# A nanobody against a RelE family toxin

The surface this nanobody covers is a set of strands and their adjoining loops, where exposed hydrophobic side chains lie beside lysines and arginines. It belongs to a type II toxin-antitoxin system RelE family toxin from Alphaproteobacteria. All structures and binding changes here come from computation, and none has been observed experimentally.

Target sequence: MPTNVSAMIRSKITQYAADPAAQAHNVTRLKTMDGACRLRMGDWRVLFTEDGEIVAIIKVAPRASAHD

Starting nanobody: DVQLVESGGGLVQAGGSLRLSCAASGFTFSDAVMYWGRQAPGKGREWVSGIDGDEGRTAYASSVKGRFTISRDNAKNTLYLQMNNLKPEDTALYYCVKAPFTYGGSDPWDDSLDYWGQGTQVTVSS

Backbone model:
Amino acid sequence: MPTNVSAMIRSKITQYAADPAAQAHNVTRLKTMDGACRLRMGDWRVLFTEDGEIVAIIKVAPRASAHD
Amino acid sequence: DVQLVESGGGLVQAGGSLRLSCAASGFTFSDAVMYWGRQAPGKGREWVSGIDGDEGRTAYASSVKGRFTISRDNAKNTLYLQMNNLKPEDTALYYCVKAPFTYGGSDPWDDSLDYWGQGTQVTVSS
């Protein structure tokens, strides 16, 4: 994972902690369990805790069937 | 045909330890983000701990940090939760959960697509 992507992810998590409403379109809480959140940033998806700890960073790909 | 089978629950006194296991099949285990959730009687489901497939990152709910350790054995397709210094508040049905995230895969923004095991009961007596 590129270093600038990691820094951007951490910055957005910090922004969410400071002002959740400002990040509401990029961050959603898990619906099925309390205590964790997901961040969307470009092709990146991040699972993180309410305390700001990163669980997983995943780069998604465009759906192959969607290009047909 | 994703299957997740939890085991290792039981009755233990406060201060005791248990190790939960989750046998996984039907998917590439080493690529999957996995977590443990729990549900105490009369309460909602709580995220407990998670582990990344690629980088091996781990994280914990604040209520279990320092007491619980998540790990995985990719050769055995097994997820673990070591629980130490157990408290009555840890009494719950514990679930193994597979996130729908896969590296390079679909965009699973909706966590209703998570796969859940049946759960294993942990009861901590005072």

Numbering runs sequentially along each chain and follows no antibody scheme. Target residues are labelled as such, and all others are the binder's. Each step edits the current lead, initially the starting design, and is compared with it.

## CDR3 and the target's arginines

Step 1 makes three CDR3 edits: Gly104→Gln, Trp109→Phe and Asp111→Arg. Gly104 grazes target Ala61, Trp109 rests on target Arg38 and Arg45, and Asp111 lies against target Leu30, Lys31 and Thr32, hydrogen bonding to the latter two. Predicted binding is much weaker, and no reliable pose emerges. Arginine plausibly cannot replace an acid that accepts hydrogen bonds, though the other edits may contribute.

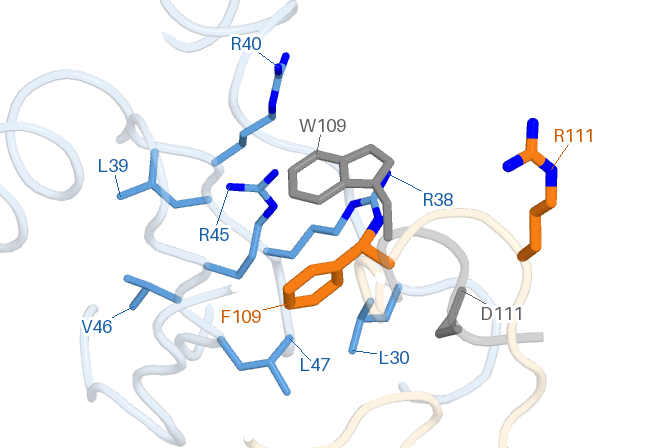
Trp109→Phe and Asp111→Arg near target Leu30, Arg38 and Arg45, with old side chains gray, new ones orange and target residues blue. Only one of the repeated predictions is pictured each time, with dashes for its possible hydrogen bonds; a bond that most other predictions lack is treated as absent in the text.

Step 2 combines Phe101→Asp, Asp107→Gln and Trp109→Lys. Phe101 contacts target Ile58, while Asp107 forms a salt bridge with target Arg45, next to Trp109. The edits are predicted to destabilize the complex greatly. The pose is uncertain, but removing an acid and adding lysine beside arginines probably costs electrostatic attraction.

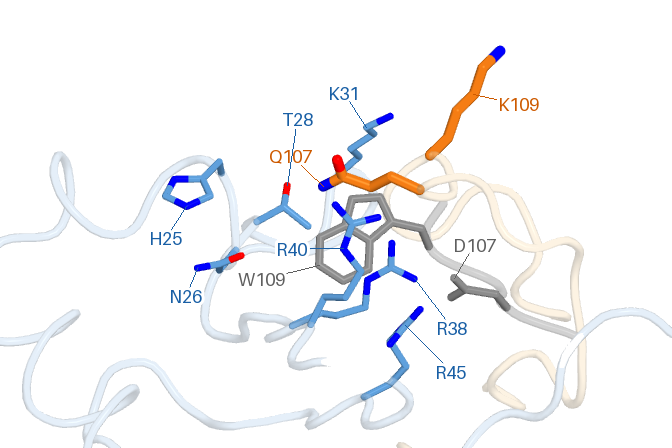
Trp109→Lys and Asp107→Gln, overlaid on the earlier pose, near target Lys31, Arg38 and Arg45.

In step 3, Ala59→Gly, Gly105→Tyr and Asp107→Trp alter a contact with target Glu53 and Val55, a backbone hydrogen bond to target Ala61, and the same salt bridge. Predicted binding weakens sharply. With no dependable pose, the missing acid and added bulk are only suspects.

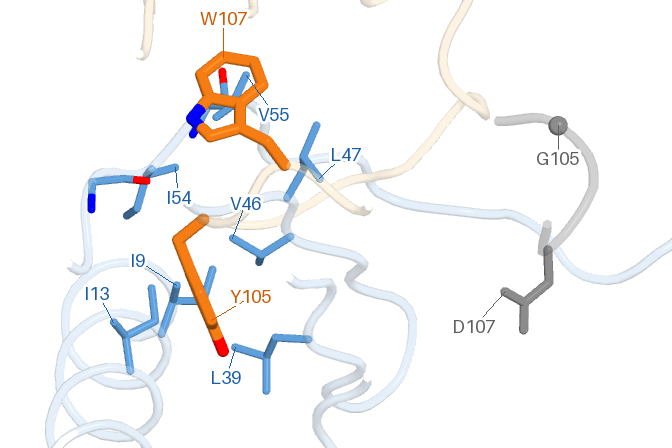
Asp107→Trp and Gly105→Tyr, overlaid on the earlier pose, with target Val46, Leu47 and Val55.

Step 4 pairs Asp107→Ser with Asp114→Leu, removing that bridge and an acid that brushes target Thr32. This is predicted to diminish binding, again without a trustworthy pose. Even a small replacement for Asp107 accompanies a loss, which suggests that its charge matters, although it is never edited alone.

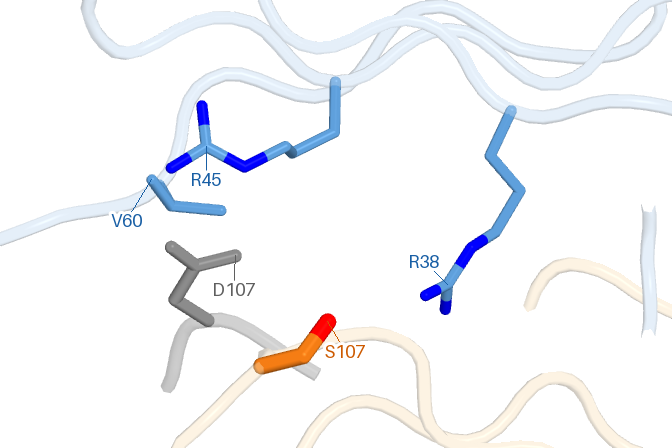
Asp107→Ser, overlaid on the earlier pose, beside target Arg38, Arg45 and Val60.

## The rims near target Lys31 and Ala61

Step 5 introduces Ile51→Met, Gly105→Arg and Asp110→Trp. Ile51 just reaches target Val55, Gly105 bonds to target Ala61, and Asp110 forms a salt bridge with target Lys31. Predicted binding is essentially unchanged, and the lead stays. Met51 and Arg105 keep the old contacts, while Trp110 settles against target Thr28 and Arg40 and Asp111 loses part of its hold. New packing may offset the lost polar contacts.

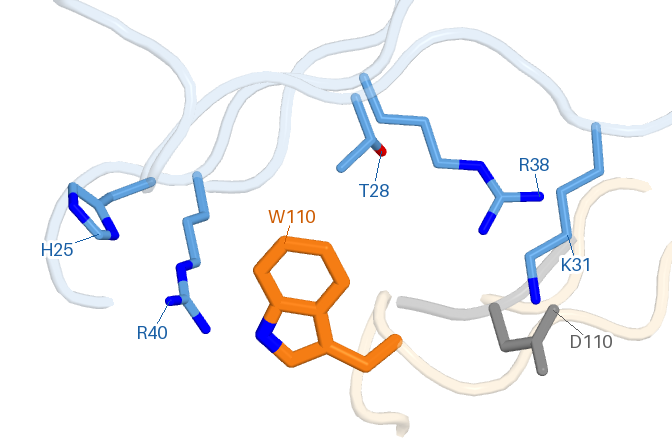
Asp110→Trp among target Thr28, Lys31 and Arg40.

Step 6 tries Ala59→Val, Gly105→Glu and Asp111→Glu, at positions facing target Val55, Ala61 and the Leu30–Thr32 loop, respectively. The set is predicted to weaken binding and yields no convincing pose. Glutamate preserves the charge at 111, so reach may matter there, though crowding by Val59 is also possible.

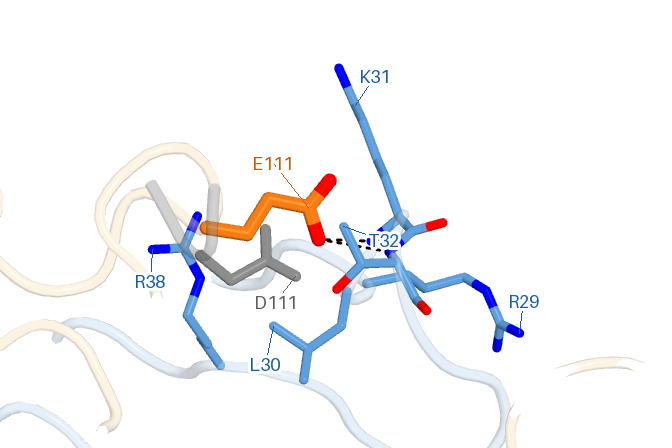
Asp111→Glu beside target Leu30, Lys31 and Thr32.

Step 7 makes Glu55→Gly, Tyr103→Glu and Ser106→Glu. The first two residues have no persistent target contact, and Ser106 skims target Val60. Predicted binding is stronger, and this becomes the current lead. Glu103 lightly touches target Ile58 and Lys59, Glu106 stays by target Val60, and Tyr35 gains contact with target Leu30. No salt bridge appears, but a more acidic CDR3 may suit this basic surface.

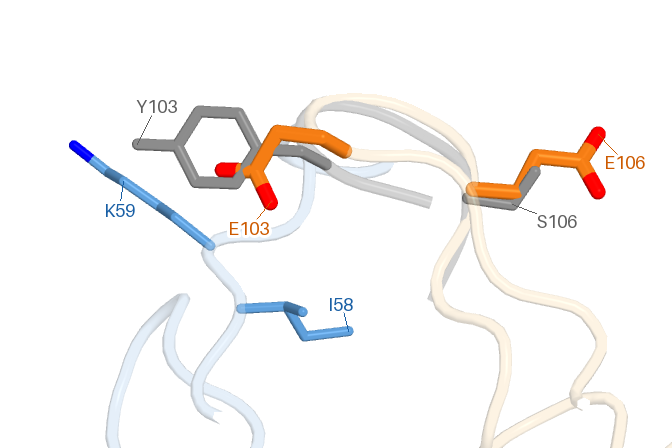
Tyr103→Glu and Ser106→Glu, with target Ile58 and Lys59.

## The patch around target Ile58

Step 8 consists of Val33→Ser, Phe101→Gly and Gly105→Ser, whose original residues meet target Ala56, Ile58 and Ala61, respectively. The model predicts a less stable complex. Ser33 makes only glancing contact, positions 101 and 105 disengage, and Gly104 loses a backbone hydrogen bond to target Lys59. Despite new contacts with target Arg38, uncovering the hydrophobic patch is a likely cost.

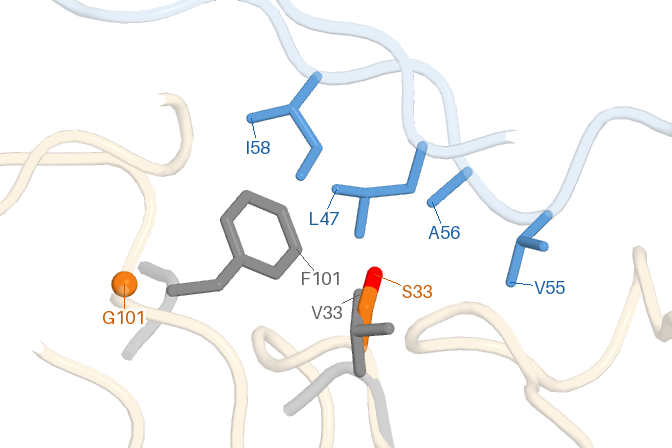
Val33→Ser and Phe101→Gly opposite target Leu47, Ala56 and Ile58.

Step 9 revisits the contacts with target Ile58 and Ala61 through Phe101→Leu and Gly105→Arg. The pair is predicted to boost binding and is carried forward. Leu101 touches target Arg45 as well as Ile58, Arg105 preserves the backbone bond, and Glu106 gains contact with target Arg63. Leucine may fit better than a flat ring, but the two edits share the credit.

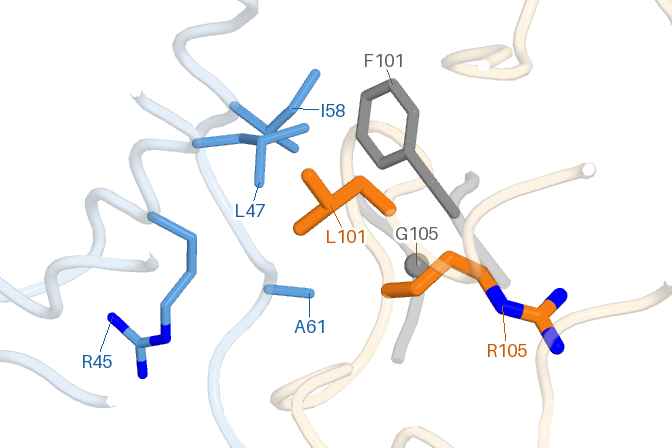
Phe101→Leu and Gly105→Arg near target Arg45, Leu47, Ile58 and Ala61.

Step 10 applies Gly53→Ala and Asp54→Gly in CDR2 and Pro100→Ala in CDR3, all at positions without lasting target contact. These edits are predicted to strengthen binding, and they join the lead. The new residues also stay clear of the target. Asp110 and Asp111 gain packing against target Lys31 and Thr32, while Trp109 loses its packing on the arginines. The contacts offer no clear explanation, though the loops may settle differently.

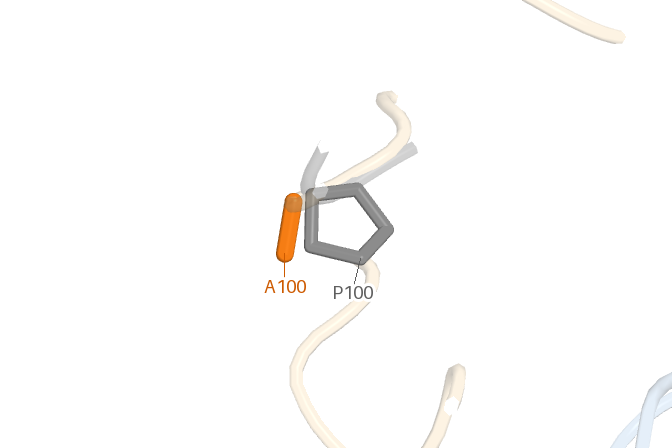
Pro100→Ala, with no target residue close enough to draw.

Step 11 makes Val33→Ile and Leu101→Phe. Both existing residues touch target Leu47, with Val33 also on target Ala56 and Leu101 on target Arg45 and Ile58. Predicted binding is far weaker. Both replacements lose target Leu47, Phe101 retains only target Ile58, and Glu103 releases target Lys59. The patch seems to need a particular shape as well as hydrophobicity.

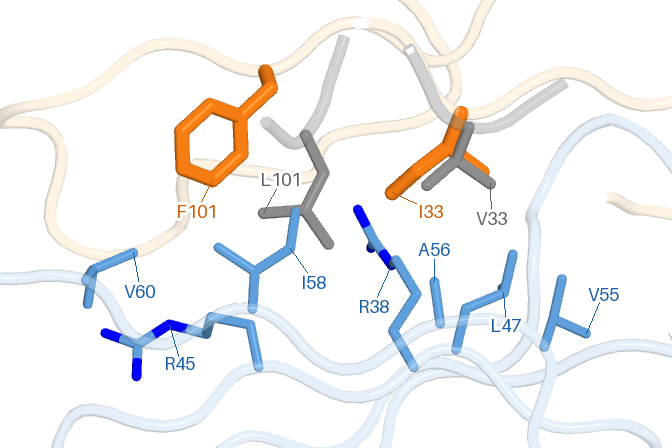
Val33→Ile and Leu101→Phe around target Leu47, Ala56 and Ile58.

## The strand at target Lys59 and its surroundings

Step 12 brings Leu101→Ser, Gly104→Ser and Asp110→Leu. These positions supply the hydrophobic contact just described, a backbone bond to target Lys59 and the bridge to target Lys31. A large loss of binding is predicted. All three interactions disappear, as does a salt bridge between Asp107 and target Arg38. Serine is probably too small and polar to fill leucine's place.

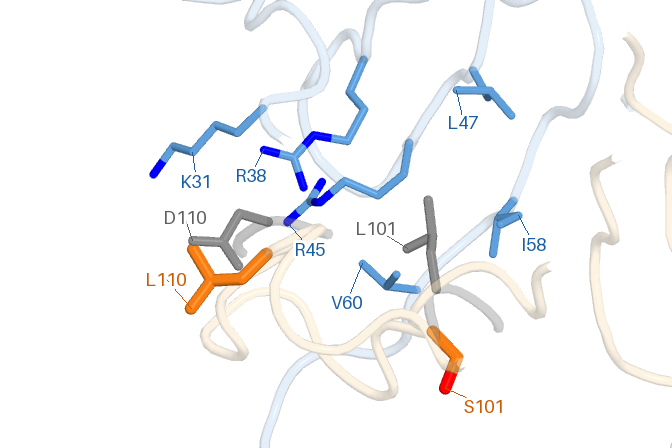
Leu101→Ser and Asp110→Leu, with target Lys31, Arg38, Leu47 and Ile58.

Step 13 exchanges acids with Glu103→Asp and Asp110→Glu. Glu103 lies along target Lys59 and hydrogen bonds to its backbone, while Asp110 pairs with target Lys31. The swap is predicted to diminish binding greatly. Asp103 loses steady contact, Glu110 trades its bridge for a backbone hydrogen bond to target Arg38, and Leu101 leaves target Arg45 and Ile58. Net charge is unchanged, which points to side-chain length.

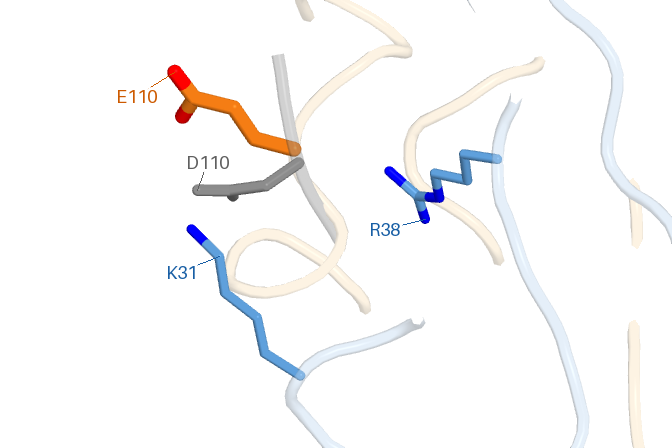
Asp110→Glu near target Lys31 and Arg38.

Step 14 groups Arg57→Ile, Glu103→Tyr and Arg105→Gly. Arg57 rests on target Ile54 and Val55, close to the like charge of target Arg10, and the others bond to target Lys59 and Ala61. Predicted binding drops steeply. Ile57 keeps only target Val55, Tyr103 shifts to target Ile58, and Gly105 retains the backbone bond. Any relief of repulsion is apparently outweighed, perhaps by losing the contacts with target Ile54 and Lys59.

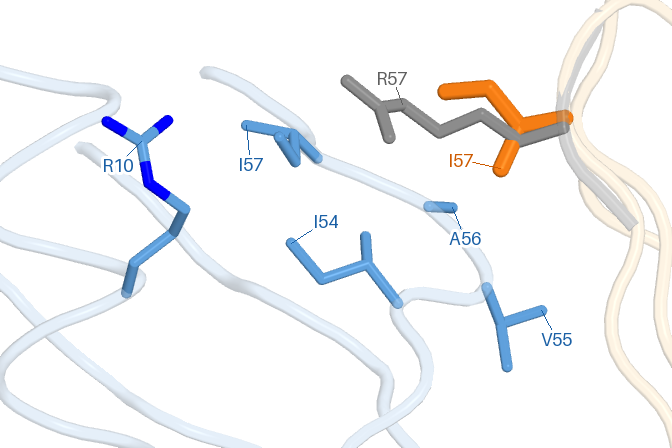
Arg57→Ile near target Arg10, Ile54 and Val55.

## The loop from target Leu30 to Met33

Step 15 enlarges three residues through Ile51→Phe, Gly104→Ile and Asp111→Trp, at the contacts with target Val55, Lys59 and the Leu30–Thr32 loop. The complex is predicted to be much less stable, and its pose is unresolved. Tryptophan cannot reproduce aspartate's hydrogen bonding, and isoleucine may restrict a backbone that needs glycine's freedom.

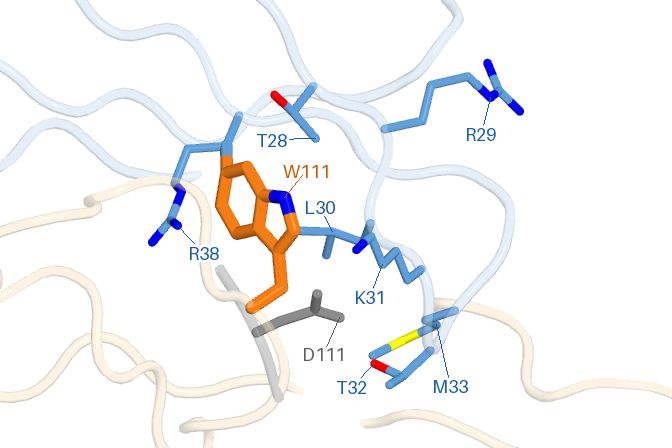
Asp111→Trp beside target Leu30, Lys31, Thr32 and Met33.

Step 16 uses Arg57→Val, Asp110→Trp and Asp111→Thr, changing the contact with target Ile54 and Val55 and both acids beside target Lys31. This is predicted to weaken binding severely. Val57 keeps only target Val55, Trp110 grazes target Lys31 and Arg40, and Thr111 disengages. Since step 5 tolerates Trp110, albeit in an earlier lead, suspicion falls more on positions 111 and 57.

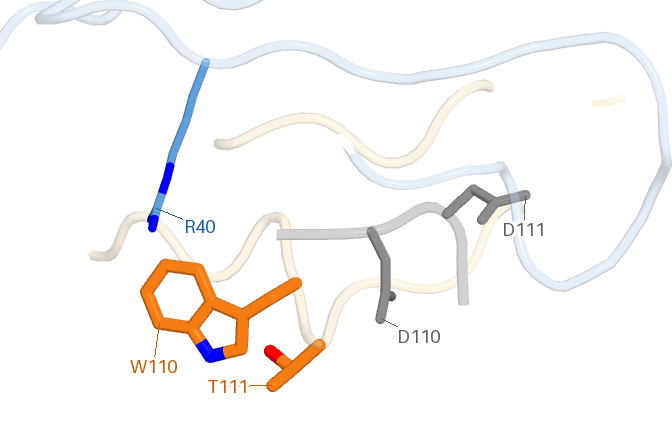
Asp110→Trp and Asp111→Thr near target Arg40, with the old binder overlaid on the new pose.

Step 17 joins Tyr35→Trp, where tyrosine contacts target Met33 and Leu47, with Glu103→Tyr at the target Lys59 contact. Predicted binding is much weaker. Trp35 adds target Leu30 and Tyr103 makes a backbone bond to target Ala61, but Leu101 loses target Arg45 and Tyr60 loses its hydrogen bond to target Glu53. The larger rings may displace their neighbours, and the result echoes step 14, which also gives up Glu103.

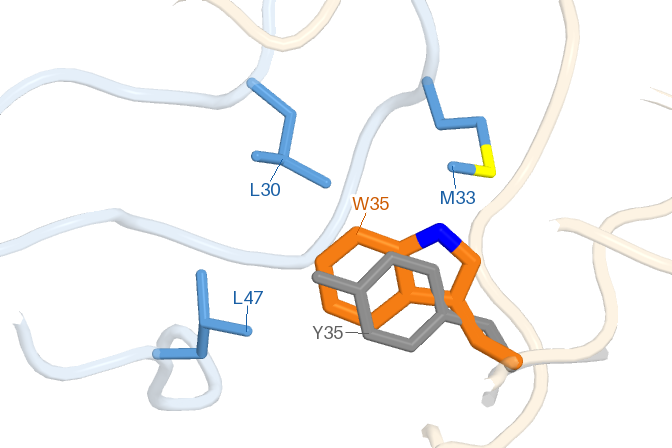
Tyr35→Trp against target Leu30, Met33 and Leu47.

## What the target wants

The best design is the lead from step 10, carrying Gly53→Ala, Asp54→Gly, Glu55→Gly, Pro100→Ala, Phe101→Leu, Tyr103→Glu, Gly105→Arg and Ser106→Glu. Its predicted binding is far stronger than the starting design's, and its interface is modelled with confidence.

Final nanobody: DVQLVESGGGLVQAGGSLRLSCAASGFTFSDAVMYWGRQAPGKGREWVSGIDAGGGRTAYASSVKGRFTISRDNAKNTLYLQMNNLKPEDTALYYCVKAALTEGREDPWDDSLDYWGQGTQVTVSS

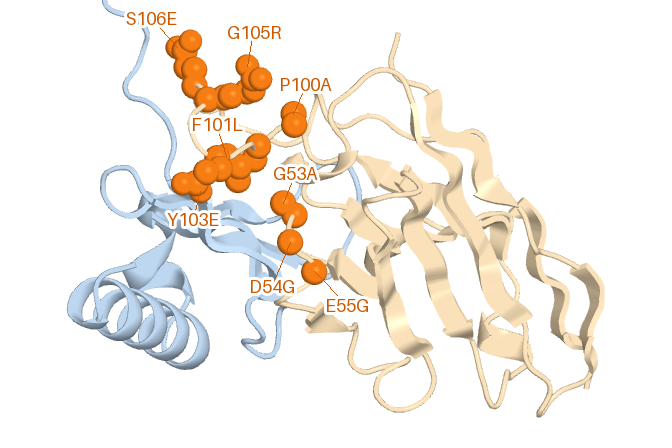
The final complex, with the target pale blue, the binder pale orange and side chains that differ from the start as orange spheres.

The predictions favor a closely fitted hydrophobic centre, with Val33, Tyr35 and Leu101 covering target Met33, Leu47, Ala56 and Ile58. Framework residues Arg45, Trp47 and Trp116 surround target Met33, and Lys65 pairs with target Asp51 and Glu53, though none of these framework contacts is tested by an edit.

Around that centre, they favor acids of the right length: Asp107 for target Arg38 and Arg45, Asp111 for the target's Leu30–Thr32 loop, and Glu103 for target Lys59. Asp110 pairs with target Lys31 but appears more negotiable. Gly104 and Arg105 use their backbones to hold target Lys59 and Ala61, and every variant lacking that glycine fares poorly.

Because all edits come in groups, these preferences remain inferences. The predictions argue against polar or tiny residues at 101, extra bulk in the centre, removing or resizing the key acids, and trading Arg57 for a branched hydrophobic residue merely to escape a nearby positive charge.